A protein surface made of β-strands and their connecting loops poses a mixed chemical problem. When acidic, basic and aromatic side chains lie close together, a binder must cover the nonpolar patches while compensating the polar groups it takes away from water. The surface considered here belongs to an AraC-type arabinose-binding/dimerisation domain-containing protein from Paenibacillus, and the binder is a nanobody.

Target sequence, possibly a single domain of the protein: MANVKERYAPAWTDDSKRLVSAPSPFAKQSLFYVQEIGHFRTLPAYFTERERLDSYLIVFTLDGQGSLTYRGDAYSVSAGQWFWIDCMDYHHYRTHADRLWELLWVHFNGPSAKGYYDCFAEEGR

Starting nanobody: QVQLVESGGGLVQAGGSLRLSCAASGFTDEIILMRWYRQAPGKEREWVAAIDVETGYLYYADSVKGRFTISRDNAKNTVYLQMNSLKPEDTAVYYCNVQVLDRDGNFIDYWGQGTQVTVSA

Residues are numbered sequentially along each chain, without an antibody numbering scheme. All structures are computer models, and every effect on binding is predicted from them rather than measured. Each round tests one mutation against the baseline, the best design so far. The first baseline is the starting nanobody, which the models cannot place reliably on the target.

Round 1 tests p.Glu54Ser in CDR2, the nanobody's second binding loop, where the glutamate has no established contacts. The variant is predicted to lose affinity for the target. Its position also remains uncertain, so the result cannot be traced to the lost charge or the shorter side chain. The baseline keeps Glu54.

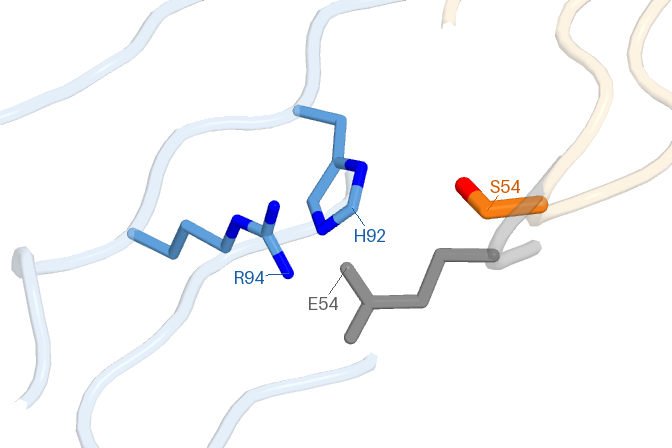
The p.Glu54Ser mutation with target His92 and Arg94, showing the old side chain in gray, the new one in orange and target residues in blue. Here and below, any dashes link polar atoms that lie close in one sampled model; some don't hold up in repeat predictions, and the text doesn't count them.

Round 2 makes p.Gly105Asp in CDR3, at a glycine with no known partner. Edited this way, the binder is expected to bind less strongly, and Gly105 stays. No reliable complex emerges. Aspartate adds charge and restricts the backbone, but either explanation is conjecture.

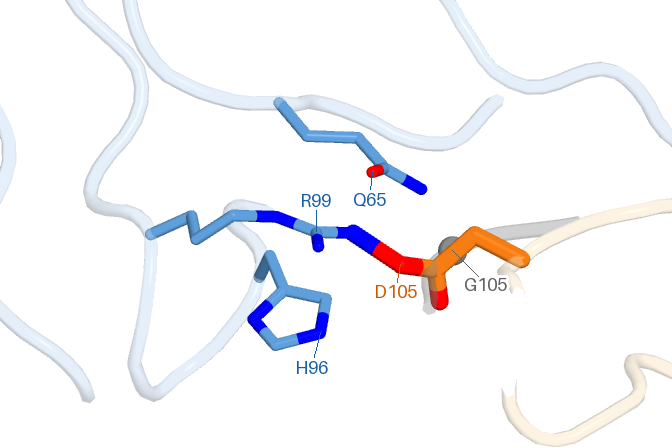
The p.Gly105Asp mutation with target Gln65, His96 and Arg99.

Round 3 introduces p.Tyr57Arg in CDR2, exchanging an aromatic ring of undetermined contacts for a flexible, positive side chain. Predicted binding deteriorates, and the mutation is dropped. The variant offers no dependable interface from which to read a cause.

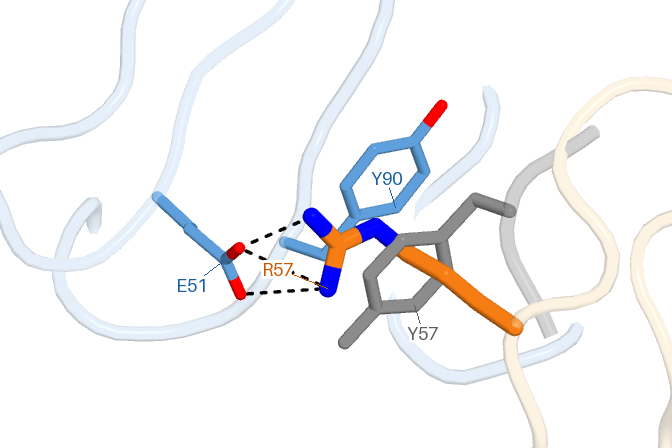
The p.Tyr57Arg mutation with target Glu51 and Tyr90.

Round 4 replaces the same tyrosine with a smaller, more polar ring through p.Tyr57His. The computed affinity is lower, and the binding position is still unresolved. With both replacements faring worse, the size or hydroxyl group of tyrosine may matter. Tyr57 remains.

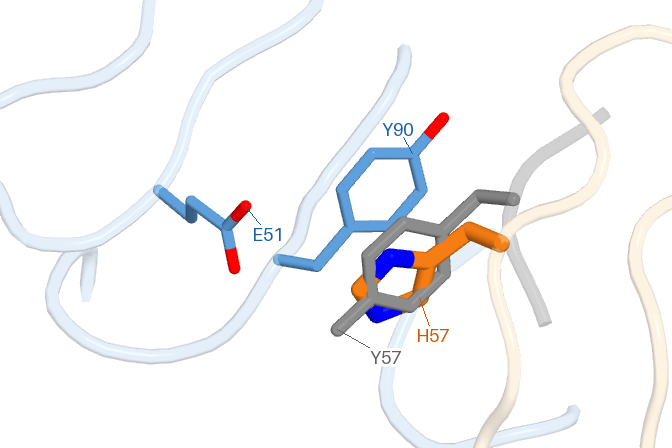
The p.Tyr57His mutation with target Glu51 and Tyr90.

Round 5 tests p.Gln99Tyr in CDR3, where the glutamine's partners are likewise unknown. The variant is predicted to keep roughly the affinity of the baseline. The added ring brings no settled binding position and no evident benefit, so Gln99 is retained.

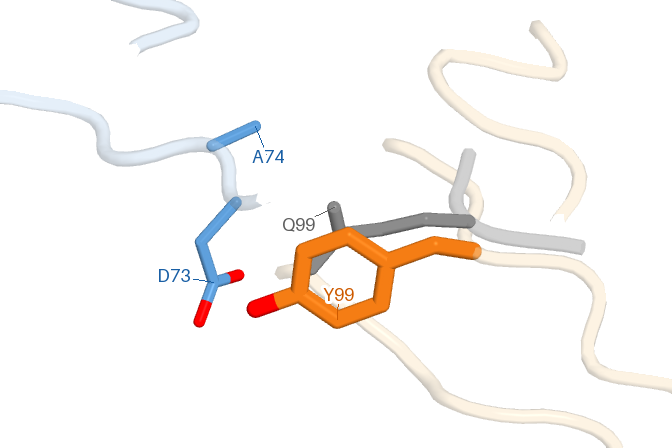
The p.Gln99Tyr mutation with target Asp73 and Ala74.

Round 6 turns to CDR1 with p.Leu33Pro, at a leucine whose contacts cannot be assigned. With this mutation, the binder is expected to bind less strongly, and the baseline stands. Proline removes a backbone hydrogen-bond donor and could distort the loop, although the complex is too uncertain to show this.

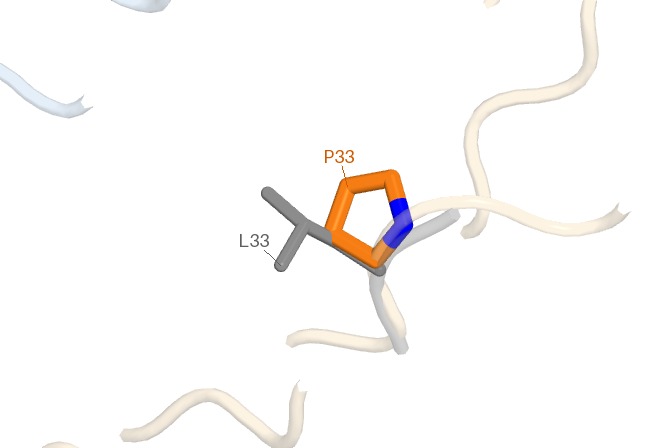
The p.Leu33Pro mutation, with the old binder laid onto the new pose and no target residue near enough to draw.

Round 7 tries p.Leu33Ile, which keeps that leucine's size and hydrophobicity but moves its branch closer to the backbone. Modelled binding deteriorates, and Leu33 stays. Again there are no trustworthy contacts, but the comparison suggests that shape matters here as well as nonpolar character.

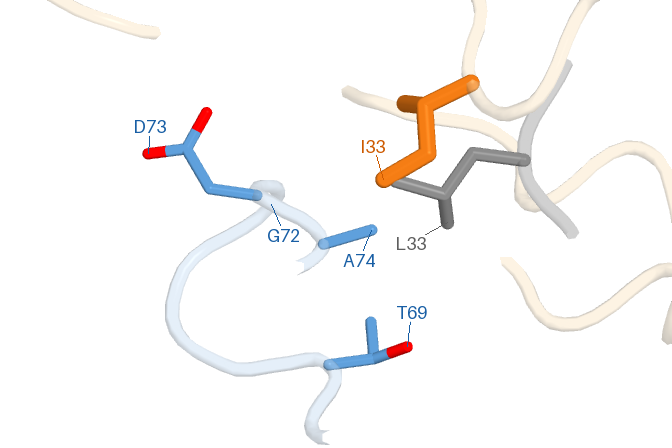
The p.Leu33Ile mutation with target Thr69, Gly72, Asp73 and Ala74.

Round 8 makes p.Tyr59Trp in CDR2, enlarging an aromatic residue with no defined contacts. The predicted affinity is higher, and the nanobody now takes a credible position on the target. Trp59 lies against target Thr69, Tyr70, Arg71, Gly72 and Tyr90. Its broad indole ring probably covers this strand-and-loop surface more fully than tyrosine can, helped by the exposed backbone at the target's glycine. This variant becomes the baseline.

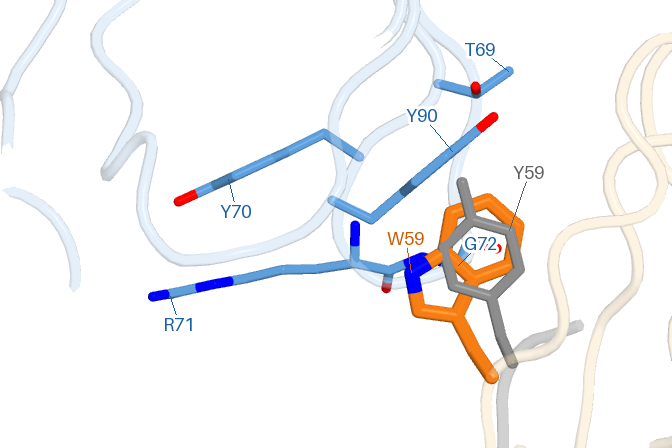
The p.Tyr59Trp mutation with target Thr69, Tyr70, Arg71, Gly72 and Tyr90.

Round 9 tests p.Asp104Ser in CDR3, where the aspartate only grazes target Gln65 and Arg99. The variant is predicted to retain about the same affinity. Serine makes only marginal contact with target Arg99, suggesting that the negative charge contributes little despite the nearby arginine. The baseline keeps Asp104.

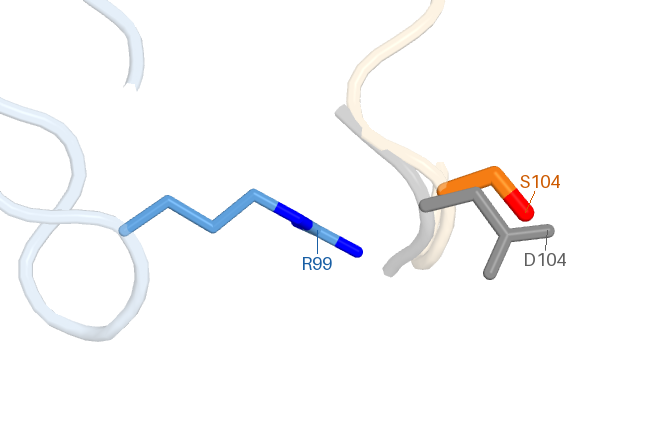
The p.Asp104Ser mutation with target Arg99.

Round 10 introduces p.Leu33Ala. In the current baseline, this CDR1 leucine rests against target Thr69, Asp73 and Ala74. With alanine in its place, the binder is expected to bind far less strongly, and the models no longer agree on a convincing placement. A methyl group presumably cannot fill the space leucine occupies. Together with the proline and isoleucine results, this points to a need for leucine's particular reach and shape, and Leu33 is kept.

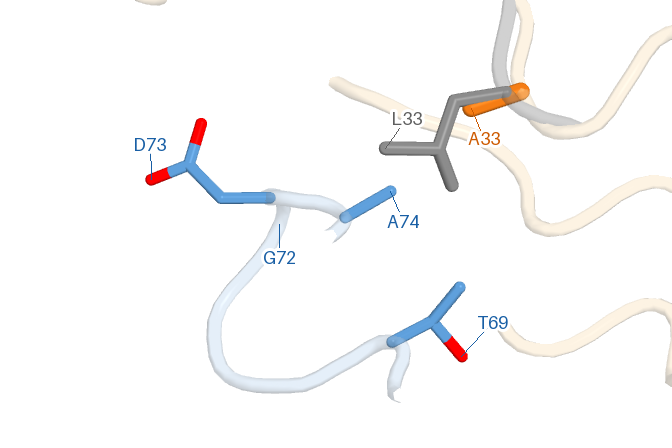
The p.Leu33Ala variant laid onto the earlier design's pose, with target Thr69, Gly72, Asp73 and Ala74.

Round 11 makes p.Gln99Lys, at a CDR3 glutamine that just brushes target Ala74. Predicted binding improves. Lys99 forms a salt bridge with target Asp73 and packs against Ala74. Lysine seems suited to both neighbours, offering a charged tip to the carboxylate and a hydrocarbon stem to the methyl group. Neither glutamine nor tyrosine can supply that charge, although tyrosine was tested on an earlier baseline. Lys99 joins Trp59 in the new baseline.

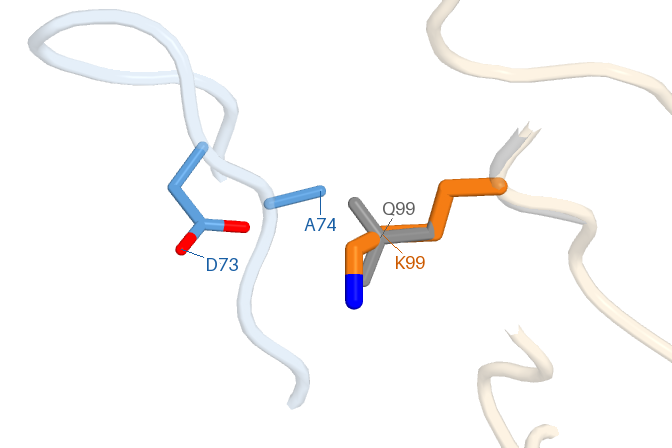
The p.Gln99Lys mutation with target Asp73 and Ala74.

Round 12 tests p.Phe107Trp in CDR3, where phenylalanine lies along target Ala74, Tyr75 and Ser76. The computed affinity is lower. Tryptophan retains these contacts and adds a hydrogen bond to target Ser76, but the binder's Trp59 loses contact with target Thr69 and Tyr70. The larger ring may shift the nanobody enough to offset the local gain, though the contacts alone do not establish this. Phe107 stays.

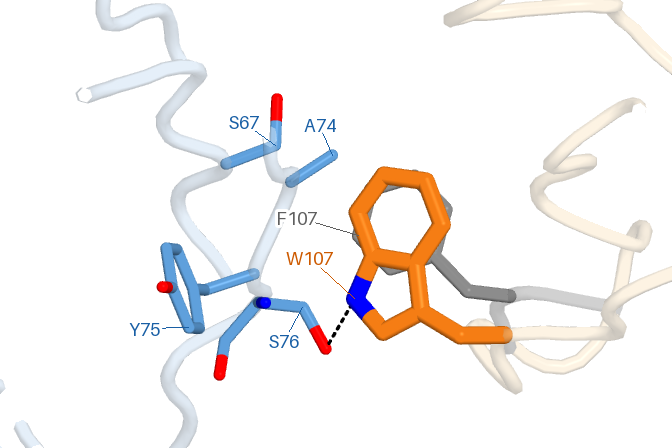
The p.Phe107Trp mutation with target Ser67, Ala74, Tyr75 and Ser76.

Round 13 introduces p.Asp52Glu in CDR2. The aspartate hydrogen-bonds to target Thr69 and His92 and packs against that threonine. The variant is predicted to gain affinity. Glu52 preserves these interactions, adds a hydrogen bond to target Tyr90 and packs against His92, while the backbone of the binder's Gly105 gains a hydrogen bond to target Ser76.

There are apparent costs: the carboxylate sits near the like charge of target Glu49, the binder's Glu54 and Thr55 lose their packing on target His92, and Trp59 loses target Thr69. The extra methylene probably lets the carboxylate reach its polar partners well enough to outweigh these changes. Glu52 is carried forward with Trp59 and Lys99.

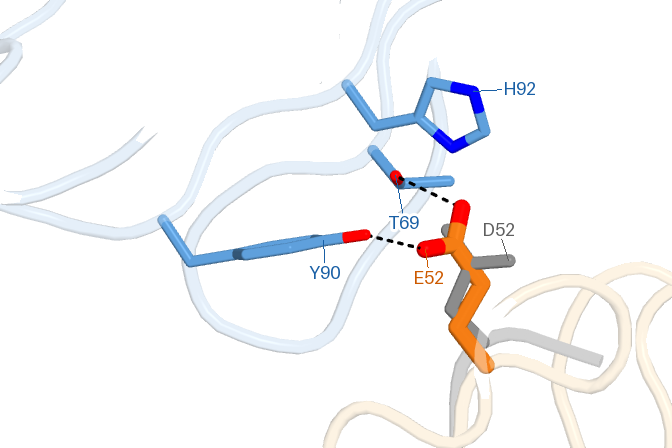
The p.Asp52Glu mutation with target Thr69, Tyr90 and His92.

Round 14 makes p.Trp59Gln, replacing the CDR2 ring that now covers target Arg71, Gly72 and Tyr90. So edited, the binder is expected to bind far less strongly. Glutamine hydrogen-bonds to the backbone of target Gly72 but loses the ring's packing. New contacts from the binder's Trp47 to target Gly72, and from its Tyr57 to target Glu51, evidently do not compensate. Since tyrosine also fares worse than tryptophan here, broad ring area is the likely requirement. The baseline keeps Trp59.

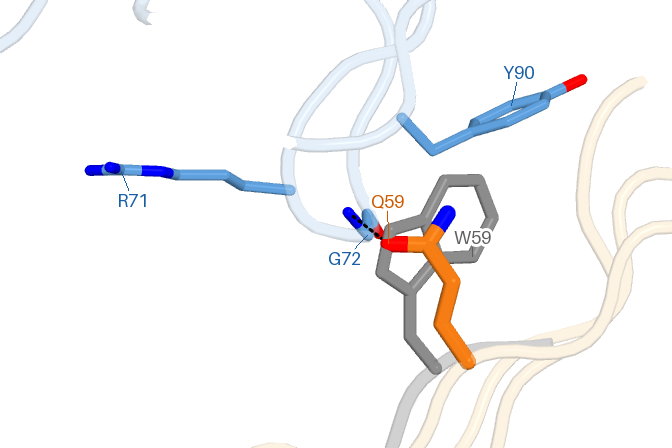
The p.Trp59Gln mutation with target Arg71, Gly72 and Tyr90.

Round 15 tests p.Asp104Val in CDR3, where the aspartate now hydrogen-bonds to target Arg99 through its backbone. Predicted binding remains comparable. Valine preserves this bond, which requires no particular side chain. That agrees with the tolerance of serine at this position, and the baseline is unchanged.

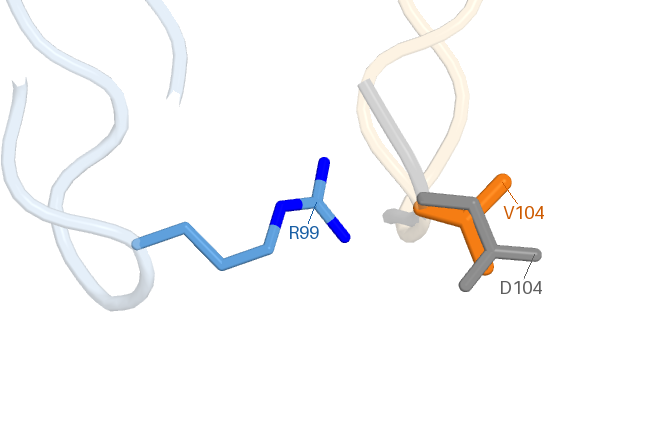
The p.Asp104Val mutation with target Arg99.

The best design overall combines p.Asp52Glu, p.Tyr59Trp and p.Gln99Lys. It is predicted to bind far better than the starting nanobody, although its modelled interface carries only moderate confidence.

Final nanobody: QVQLVESGGGLVQAGGSLRLSCAASGFTDEIILMRWYRQAPGKEREWVAAIEVETGYLWYADSVKGRFTISRDNAKNTVYLQMNSLKPEDTAVYYCNVKVLDRDGNFIDYWGQGTQVTVSA

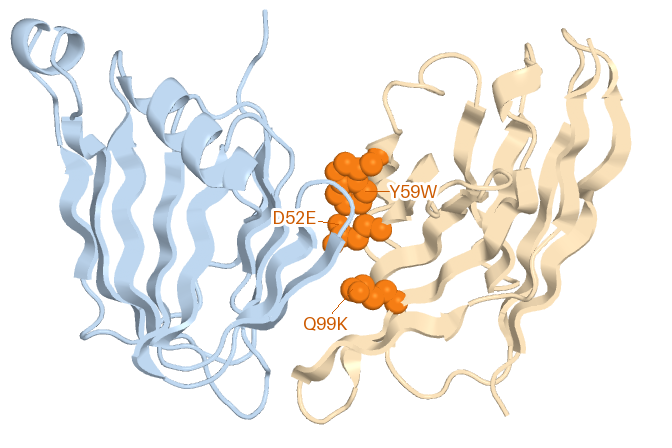
The whole final complex, with the target in pale blue, the binder in pale orange and side chains that differ from the start as orange spheres.

Against this target, the predictions favor close nonpolar packing with well-placed polar partners beside it. The packing comes from a broad tryptophan ring at binder position 59 over target Arg71, Gly72 and Tyr90, leucine at 33 against target Asp73 and Ala74, and phenylalanine at 107 along target Ser67 and Ala74 to Ser76. Position 99 is best served by lysine, which pairs with target Asp73, and position 52 by glutamate, which reaches target Thr69, Tyr90 and His92.

The final model also suggests reasons to preserve other binder residues. Glu54 forms a salt bridge with target Arg94, Tyr57 hydrogen-bonds to target Glu51 and packs on Tyr90, and the Gly105 backbone bonds to target Ser76. The binder's Glu30 and Arg35 pair with target Arg94 and Asp73, respectively, though neither was varied. Position 104 accepts acidic, small polar or branched nonpolar side chains with little predicted change.

The predictions argue against shortening or reshaping the binder's Leu33, reducing the ring at 59, enlarging the ring at 107, or making the tested substitutions at 54, 57 and 105. They favor a new hydrogen bond when the overall fit can accommodate it, and they disfavor one gained by giving up the tryptophan's broad packing.